A minibinder against Staphylococcus aureus thiol peroxidase

The target was thiol peroxidase from Staphylococcus aureus.

Target sequence: MTEITFKGGPIHLKGQQINEGDFAPDFTVLDNDLNQVTLADYAGKKKLISVVPSIDTGVCDQQTRKFNSEASKEEGIVLTISADLPFAQKRWCASAGLDNVITLSDHRDLSFGENYGVVMEELRLLARAVFVLDVDNKVVYKEIVSEGTDFPDFDAALAAYKNI

Starting binder sequence: DEFEFDEDFSEKDLREYYVEKKAKSLLEFSDELSREEIIEYAEWIFKQFRLLGSDNEELIKKLKKLIER

In silico complex, binder last:
Amino acid sequence: MTEITFKGGPIHLKGQQINEGDFAPDFTVLDNDLNQVTLADYAGKKKLISVVPSIDTGVCDQQTRKFNSEASKEEGIVLTISADLPFAQKRWCASAGLDNVITLSDHRDLSFGENYGVVMEELRLLARAVFVLDVDNKVVYKEIVSEGTDFPDFDAALAAYKNI
Amino acid sequence: DEFEFDEDFSEKDLREYYVEKKAKSLLEFSDELSREEIIEYAEWIFKQFRLLGSDNEELIKKLKKLIER
């Protein structure tokens, strides 16, 4: 699927398409302190990767809160990735009172977006998506939300996360 | 809040909105960044405005003043 909508307008996804059953590609992103972070930095943990277009907006805020509150009940790690600047993500975490939420910025090179096929070409933002990876980084759940202003399927993503 | 933009915004208008949002964030947090970081992010933002053909004179002026400090 290489086309989605955002507010009903057509958006073309750019980057490598990955599928359930594939081993997830690497990425290089920035944490809130401007340190480079890669997929290997989370080796040996199951992962729920929550992808949002812009973290400080209503749907993105609710997606981030929902996954972090529900997935934190499990052993593993939740990553929230967006193309926001690292300091904007840090401010969001502080204002939300969610000190344990991991936010990672793809703004510089769109490394995550390109390697996971979730770059919204027209907006230069990441599509709303969820990827669940097992401890070996095999993709067990992939969802790219077909209308970027809709929520992902929280129940399906969380069930996949809990079952591994 | 971009989800309250249910009117007829073009993809160019939305990209410009998000570039402006990044510019405002840099201005707000500049005191927490090194001079090298400020220049790097401001130059990236200038590039994005040029690619869009945007003339947001107020934000560009503020960013130029910031990197001259």

All structures and binding outcomes reported here were computed, and none was measured.

1. The first design introduced Lys22→Tyr/Ser25→Ala into helix 1 of the starting binder, which could not be placed reliably on the target, so neither old residue had defined contacts. Predicted binding was stronger, and this design became the baseline. Tyr22 hydrogen-bonded to target Asp84 and lay against Asp84 and Leu85, while Ala25 touched target Phe87. Replacing two polar side chains with a ring and a methyl group probably gave the helix a better match to this largely hydrophobic patch, although their contributions could not be separated.

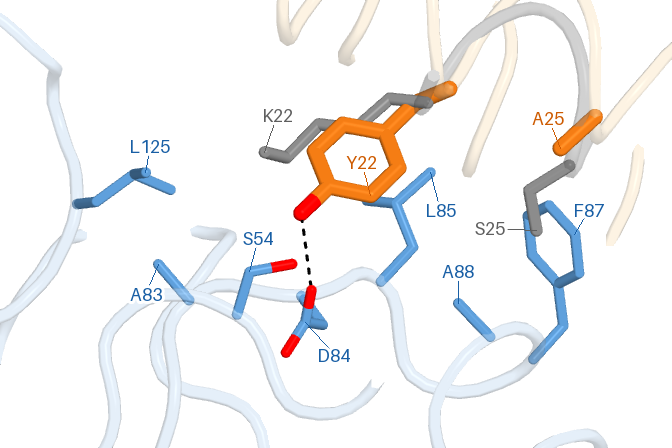
Lys22→Tyr/Ser25→Ala near target Asp84, Leu85 and Phe87, with old side chains in gray, new ones in orange and target residues in blue. The close-ups each come from a single predicted structure, whose polar contacts are dashed; the text follows the consensus of the predictions, so the two can differ.

2. Gln48→Leu changed a helix 2 residue that had rested against target Arg124 and hydrogen-bonded to it. The design was predicted to bind worse and was not kept. Leu48 still touched Arg124 but could not form the hydrogen bond. The pose also shifted: binder Arg15 left Arg124, and the hydrogen bond from binder Tyr22 moved from target Asp84 to the backbone of Ala83. A polar partner for Arg124 may have helped hold the binder in register.

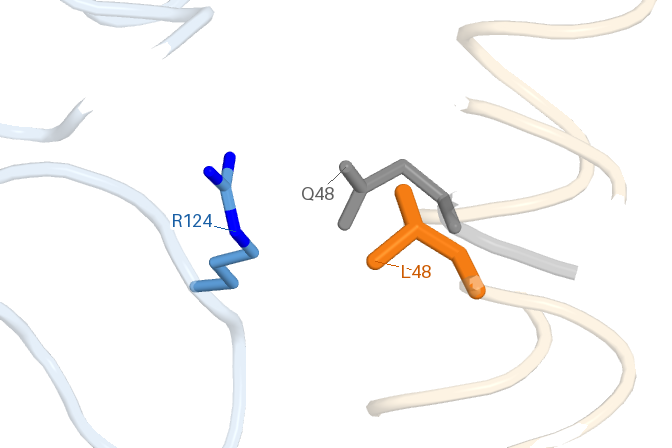
Gln48→Leu beside target Arg124.

3. Phe9→Met/Glu32→Tyr altered a binder loop residue with no persistent target contact and a helix 1 residue that only grazed target Arg91. Predicted binding weakened, and the baseline stayed as it was. Neither new side chain settled against the target, so the contacts explained little. Removing an acid near Arg91 may have contributed, as may a new, potentially repulsive approach of binder Glu11 to target Glu122.

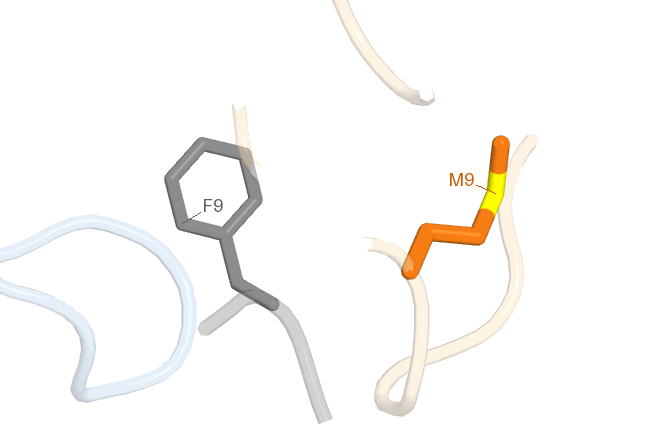
Phe9→Met, with the old binder superimposed on the new pose and no target residue near enough to be shown.

4. Leu33→Val shortened a residue in the loop after helix 1 that had leaned on target Phe87. This design was predicted to bind much worse and was discarded. It no longer had a well-defined position on the target. Valine is also hydrophobic, but it is shorter and branches next to the backbone, so it may have failed to reach Phe87 or to support the shape of the loop.

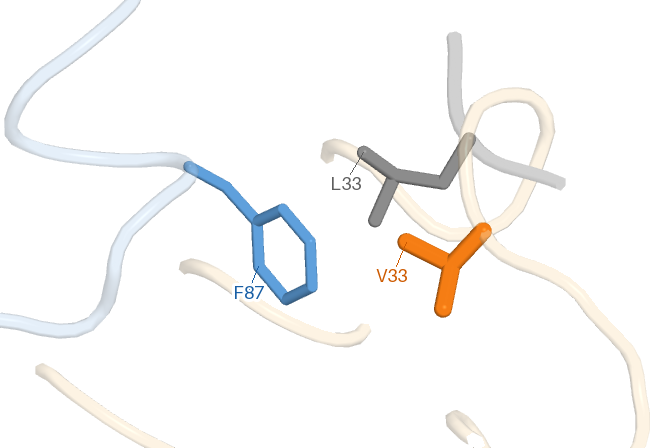
Leu33→Val next to target Phe87.

5. In helix 1, Phe29→Gln replaced a ring that had lain against target Arg91. The result was weaker predicted binding, and the mutation was dropped. Gln29 still touched Arg91, but binder Leu33 lost target Phe87 and binder Gln48 lost target Arg124. New contacts near the binder's N-terminus, including a salt bridge from Glu4 to target Lys7, did not make up the difference. Position 29 seemed to need a nonpolar side chain to keep its surroundings well seated.

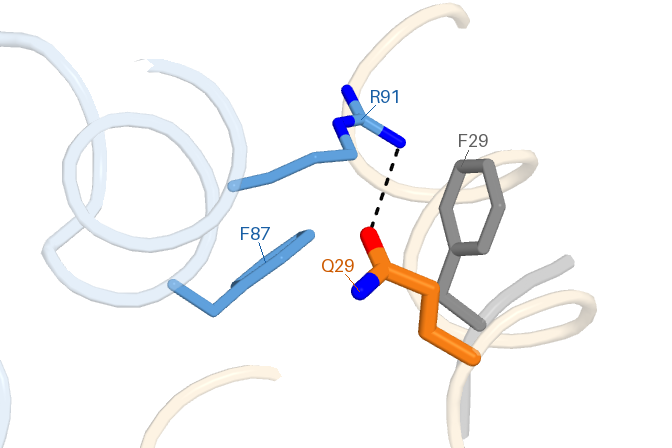
Phe29→Gln near target Phe87 and Arg91.

6. The next design combined Phe9→Asn/Arg15→Asp/Tyr41→Leu. Phe9 had made no lasting contact, while Arg15 in helix 1 had touched target Leu123 and the like-charged Arg124. Tyr41 in helix 2 had covered target Leu34, Leu85, Pro86 and Phe87 and hydrogen-bonded to the Phe87 backbone. Predicted binding was far weaker, and all three mutations were rejected. No reliable pose remained. Any relief of charge repulsion at position 15 was apparently outweighed by lost packing or a disturbed fold, but no single mutation could be blamed.

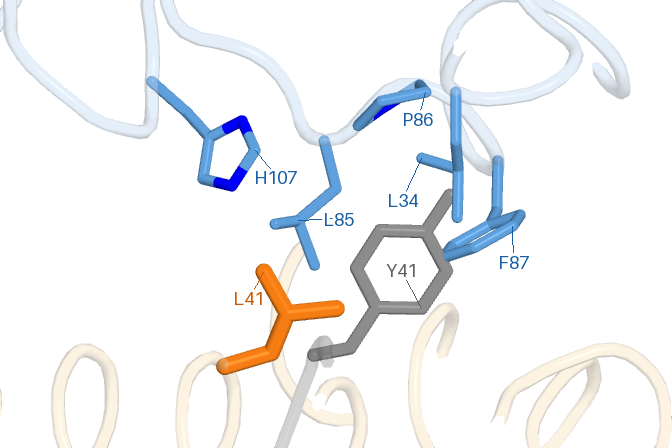
Tyr41→Leu among target Leu34, Leu85, Pro86, Phe87 and His107.

7. Glu11→Leu/Phe29→Leu/Trp44→Phe/Leu59→Tyr spanned all three binder helices. Glu11 and Leu59 had not engaged the target consistently, and Phe29 had touched target Arg91. Trp44 had rested on target Leu85 and His107, with a hydrogen bond to the His107 backbone. The design was predicted to bind better and became the baseline.

Leu11 now met target Ile11, Glu122 and Leu123, and Leu29 reached Phe87 as well as Arg91. Phe44 gave up the hydrogen bond but kept Leu85 and His107 and added Arg124. Tyr59 remained off the interface, and binder Glu28 gained a salt bridge with target Arg91. Broader nonpolar coverage was a plausible reason for the gain, which belonged to the set as a whole.

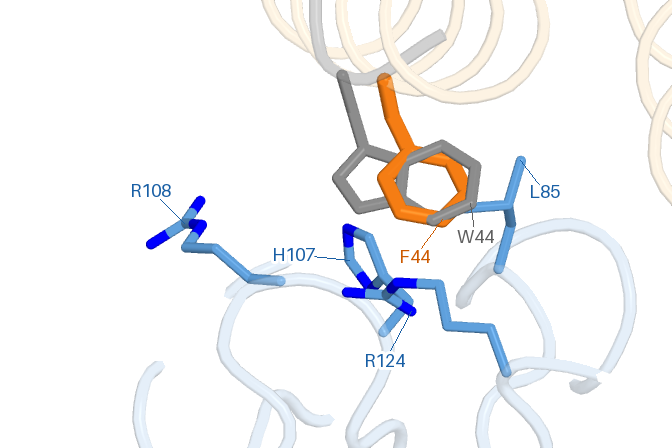
Trp44→Phe among target Leu85, His107, Arg108 and Arg124.

8. Ile45→Leu exchanged isomers at a helix 2 position in contact with target Leu85. Predicted binding was weaker, so isoleucine was retained. Leu45 still touched Leu85, but binder Leu29 lost target Phe87 and binder Glu28 lost its salt bridge with target Arg91. Because both losses were in helix 1, the different branching may have changed how the two helices sat together.

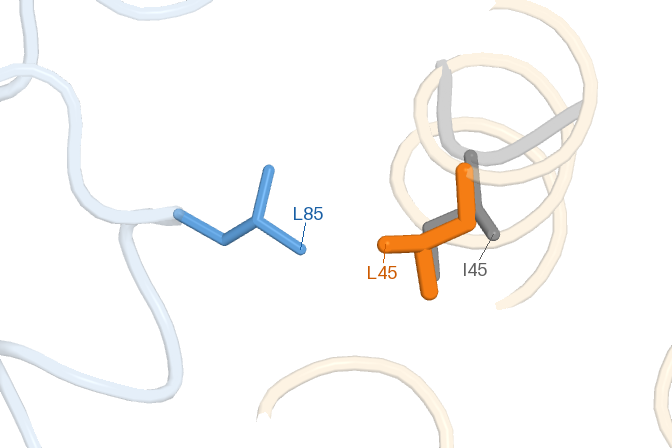
Ile45→Leu beside target Leu85.

9. Phe44→Leu/Gln48→His altered residues one turn apart in helix 2. Phe44 had contacted target Leu85, His107 and Arg124, whereas Gln48 only brushed Arg124 in this baseline. A large drop in predicted binding followed, and the pair was set aside. The binder could no longer be placed with confidence. Leucine may have been unable to span the surface covered by the flat ring, although the bulkier, more rigid histidine could also have interfered.

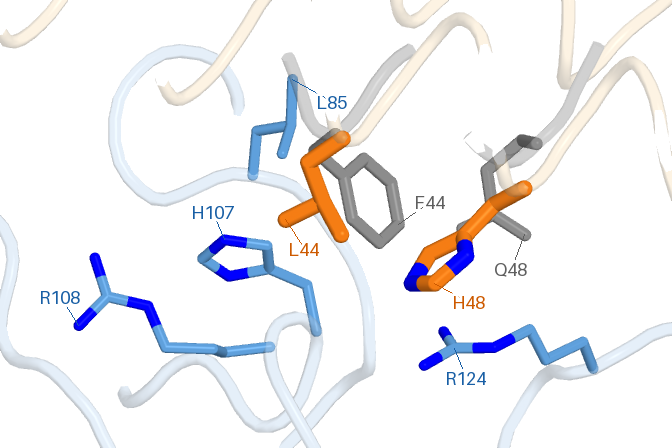
Phe44→Leu/Gln48→His near target Leu85, His107, Arg108 and Arg124.

10. Glu2→Ser/Arg15→Glu/Tyr22→Phe/Glu40→Met changed four interface residues. Glu2, in the N-terminal loop, had hydrogen-bonded to the backbone of target Gly58, and Arg15 had touched target Leu123 near Arg124. Tyr22 had hydrogen-bonded to target Asp84 and contacted Asp84, Leu85 and Ala88. Glu40 in helix 2 had touched target Leu34 and formed a salt bridge with Arg108. The design was predicted to bind far worse and was not carried forward. It had no dependable pose, perhaps because several polar interactions were removed together. As in design 6, an acid at position 15 accompanied a large loss without being isolated as its cause.

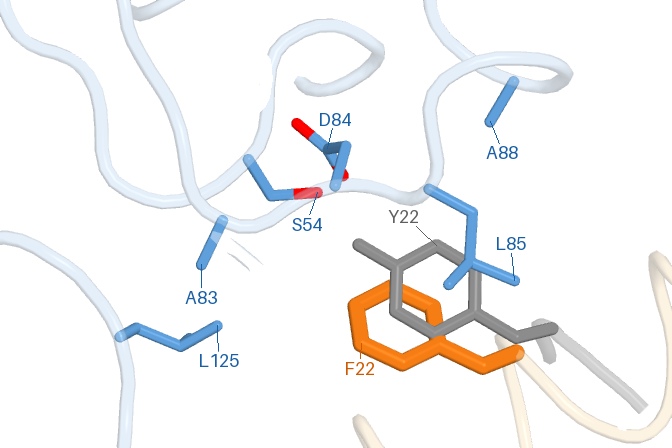
Tyr22→Phe near target Ala83, Asp84, Leu85 and Ala88.

11. Tyr18→Asn/Tyr41→Val removed two rings. Tyr18 in helix 1 had lain against target Ser54 and Leu125, and Tyr41 had covered the target's Leu34 and Leu85 to Phe87 while bonding to the Phe87 backbone. Predicted binding was essentially unchanged, and the baseline was kept. Asn18 retained Leu125 and hydrogen-bonded to the backbone of target Leu123, while Val41 held only Leu85 and Phe87. The pose shifted, bringing binder Phe5 to target Gly9 and binder Phe44 to target Arg108, but separating binder Leu11, Leu14 and Ala25 from their partners. Gains and losses appeared to cancel, so tyrosine at 41 was not indispensable in this setting.

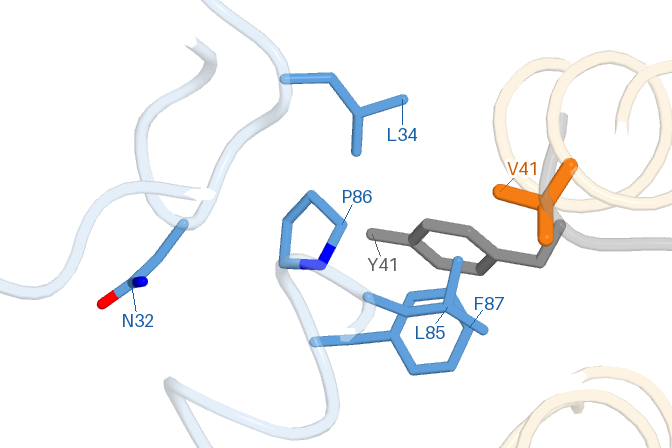
Tyr41→Val near target Leu34, Leu85, Pro86 and Phe87.

12. Tyr41→Trp placed a larger ring at the same position, where tyrosine had met target Leu34, Leu85, Pro86 and Phe87. Predicted binding became much weaker, and the mutation was rejected. The model gave no trustworthy placement. Since the smaller valine had been accommodated in design 11, the likeliest explanation was that the indole was too bulky or the wrong shape for this site.

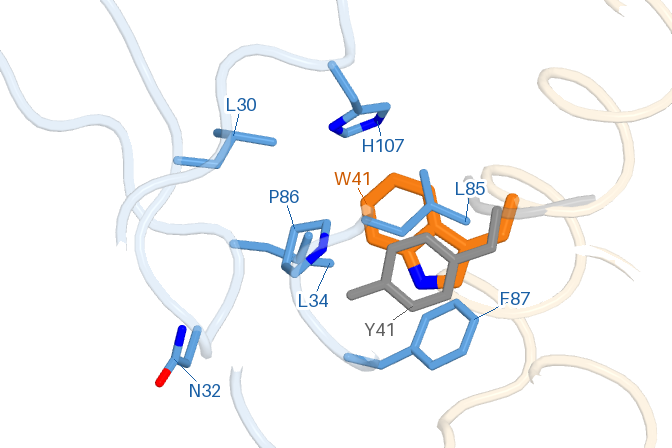
Tyr41→Trp among target Leu30, Leu34, Leu85, Pro86, Phe87 and His107.

13. In Glu28→Asp/Phe44→Leu, the first mutation shortened the helix 1 acid paired with target Arg91, and the second removed the ring lying on target Leu85, His107 and Arg124. This design was predicted to bind much worse, leaving the baseline in place. Its pose was undefined. Aspartate may have fallen short of Arg91, but the similar result in design 9 pointed to the shared Phe44→Leu, which was never tested alone.

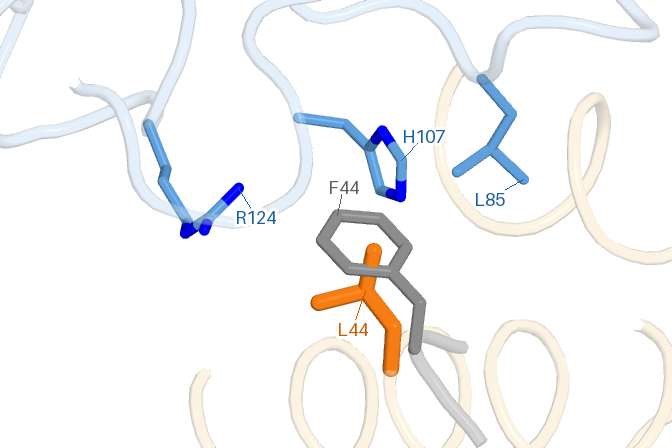
Phe44→Leu beside target Leu85, His107 and Arg124.

14. Leu26→Asn/Glu36→Arg/Glu40→Gln affected helices 1 and 2. Leu26 had touched target Phe87, Glu36 had made no regular contact, and Glu40 had touched target Leu34 and paired with Arg108. Predicted binding weakened sharply, and none of the mutations was kept. The binder again lacked a convincing pose. Asparagine was probably a poor neighbor for the Phe87 ring, and the other two mutations made helix 2 more positive near Arg108; either effect could have contributed.

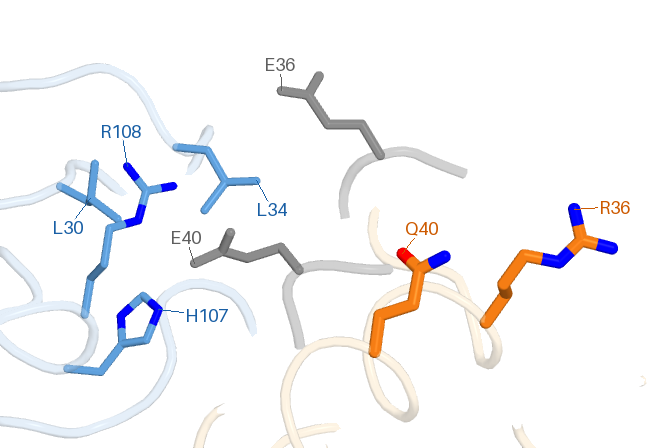
Glu40→Gln and Glu36→Arg near target Leu34, His107 and Arg108, with the variant superimposed on the earlier design's pose.

15. Lys64→Glu reversed a charge in helix 3, at a position with no sustained target contact. The design was predicted to bind better and became the baseline. Glu64 did not engage the target either, and the salt bridge between binder Glu28 and target Arg91 was lost, so the contacts did not explain the gain. An effect on the binder's net charge or helix stability was possible.

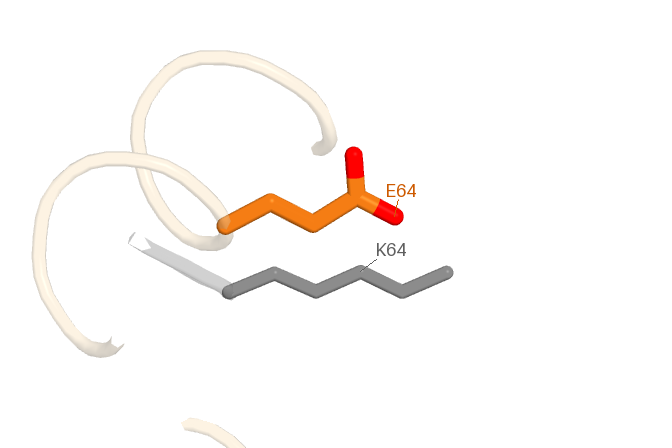
Lys64→Glu, with no target residue near enough to be shown.

16. Glu7→Asp/Lys24→Arg/Leu27→Val made conservative changes in the N-terminal loop and helix 1, none at a residue in steady contact with the target. Stronger predicted binding resulted, and this design replaced the baseline. The new side chains also stayed off the interface. Binder Glu28 regained its salt bridge with target Arg91, while binder Glu32 lost one with Arg91 and binder Glu40 lost one with target Arg108. These exchanges offered no clear explanation, and the effect was presumably indirect.

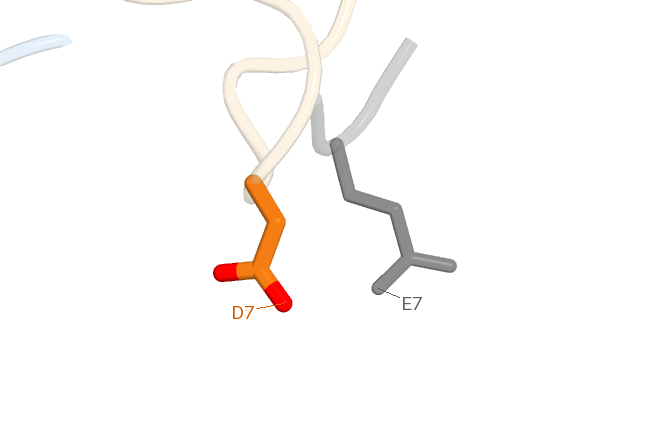
Glu7→Asp, with the old binder superimposed on the new pose and no target residue near enough to be shown.

17. Glu37→Asp shortened a helix 2 residue that had rested on target Leu34. Predicted binding stayed about the same, and the mutation was not adopted. Asp37 still reached Leu34, and binder Glu40 recovered its salt bridge with target Arg108. Either acid seemed adequate here, and the restored bridge brought no evident benefit.

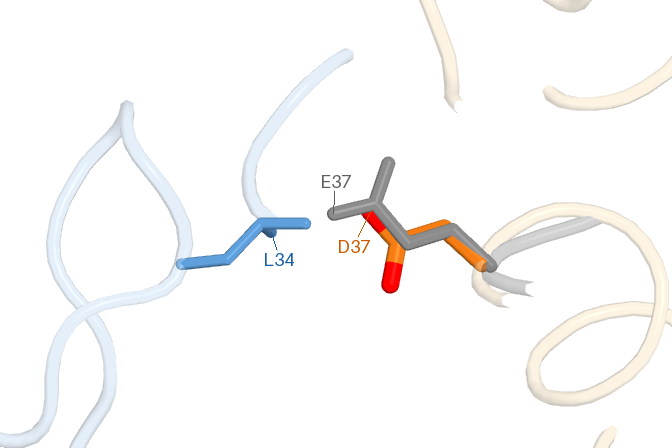
Glu37→Asp beside target Leu34.

18. Tyr22→Ser/Ala25→Lys/Leu26→Val remodelled the middle of helix 1. Tyr22 had contacted target Ala83, Asp84 and Leu85 and hydrogen-bonded to the Ala83 backbone. Ala25 had lightly touched target Phe87 and Ala88, and Leu26 had lain against Phe87. The design was predicted to bind worse and was not kept. Ser22 merely skimmed Leu85. Lys25 formed a salt bridge with target Asp56, and both it and Val26 touched Phe87. However, binder Lys21 lost its hydrogen bond to target Ser54, Glu28 lost target Arg91, and Tyr41 lost target His107. The new bridge probably could not offset these losses and the missing ring.

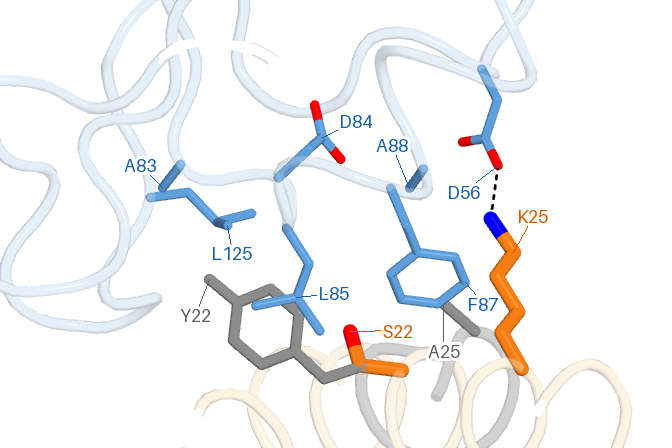
Tyr22→Ser and Ala25→Lys near target Asp56, Asp84, Leu85 and Phe87.

The best design overall was design 16, which accumulated the mutations of designs 1, 7, 15 and 16. It was predicted to bind far better than the starting binder and had a confidently modelled interface.

Final binder sequence: DEFEFDDDFSLKDLREYYVEKYARALVELSDELSREEIIEYAEFIFKQFRLLGSDNEEYIKKLEKLIER

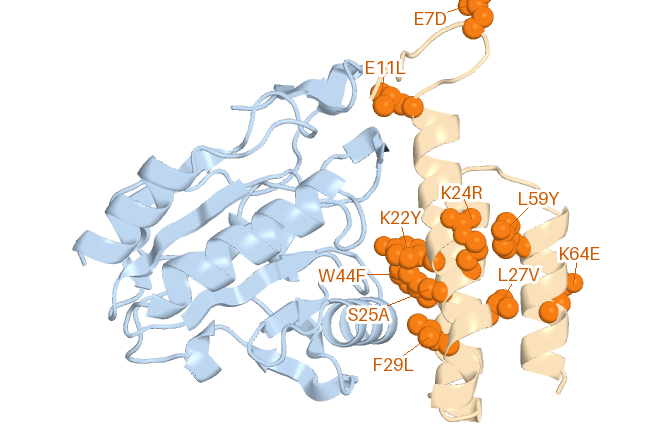
The final complex, with the target in pale blue, the binder in pale orange and side chains that differ from the start as orange spheres.

The predictions favored a binder that surrounds the target's Leu85 to Phe87 patch with closely fitted nonpolar side chains. On the binder, this meant leucines at 26, 29 and 33 against target Phe87, isoleucine at 45, and aromatic rings at 22, 41 and 44 around target Leu85. Tyr22 also supplied a hydrogen bond, and Phe44 extended to target His107 and Arg124. A second patch, around target Phe6, Ile11, Leu123 and Leu125, was covered by binder Leu11, Leu14, Arg15 and Tyr18, with binder Phe3 and Phe5 against target Lys7.

At the edges, the predictions favored a hydrogen-bonding glutamine at 48 for target Arg124. The final model also paired binder Lys21 with target Ser54 and Asp56, and binder Glu28 with target Arg91, although individual salt bridges came and went without tracking predicted binding. The clearest changes to avoid, each tested alone, were valine at 33 and tryptophan at 41, followed by glutamine at 29 and leucine at 45 or 48. Leucine at 44, acids at 15, and loss of Tyr22, Leu26 or Glu40 were disfavored only in combination with other mutations, so those warnings are less certain.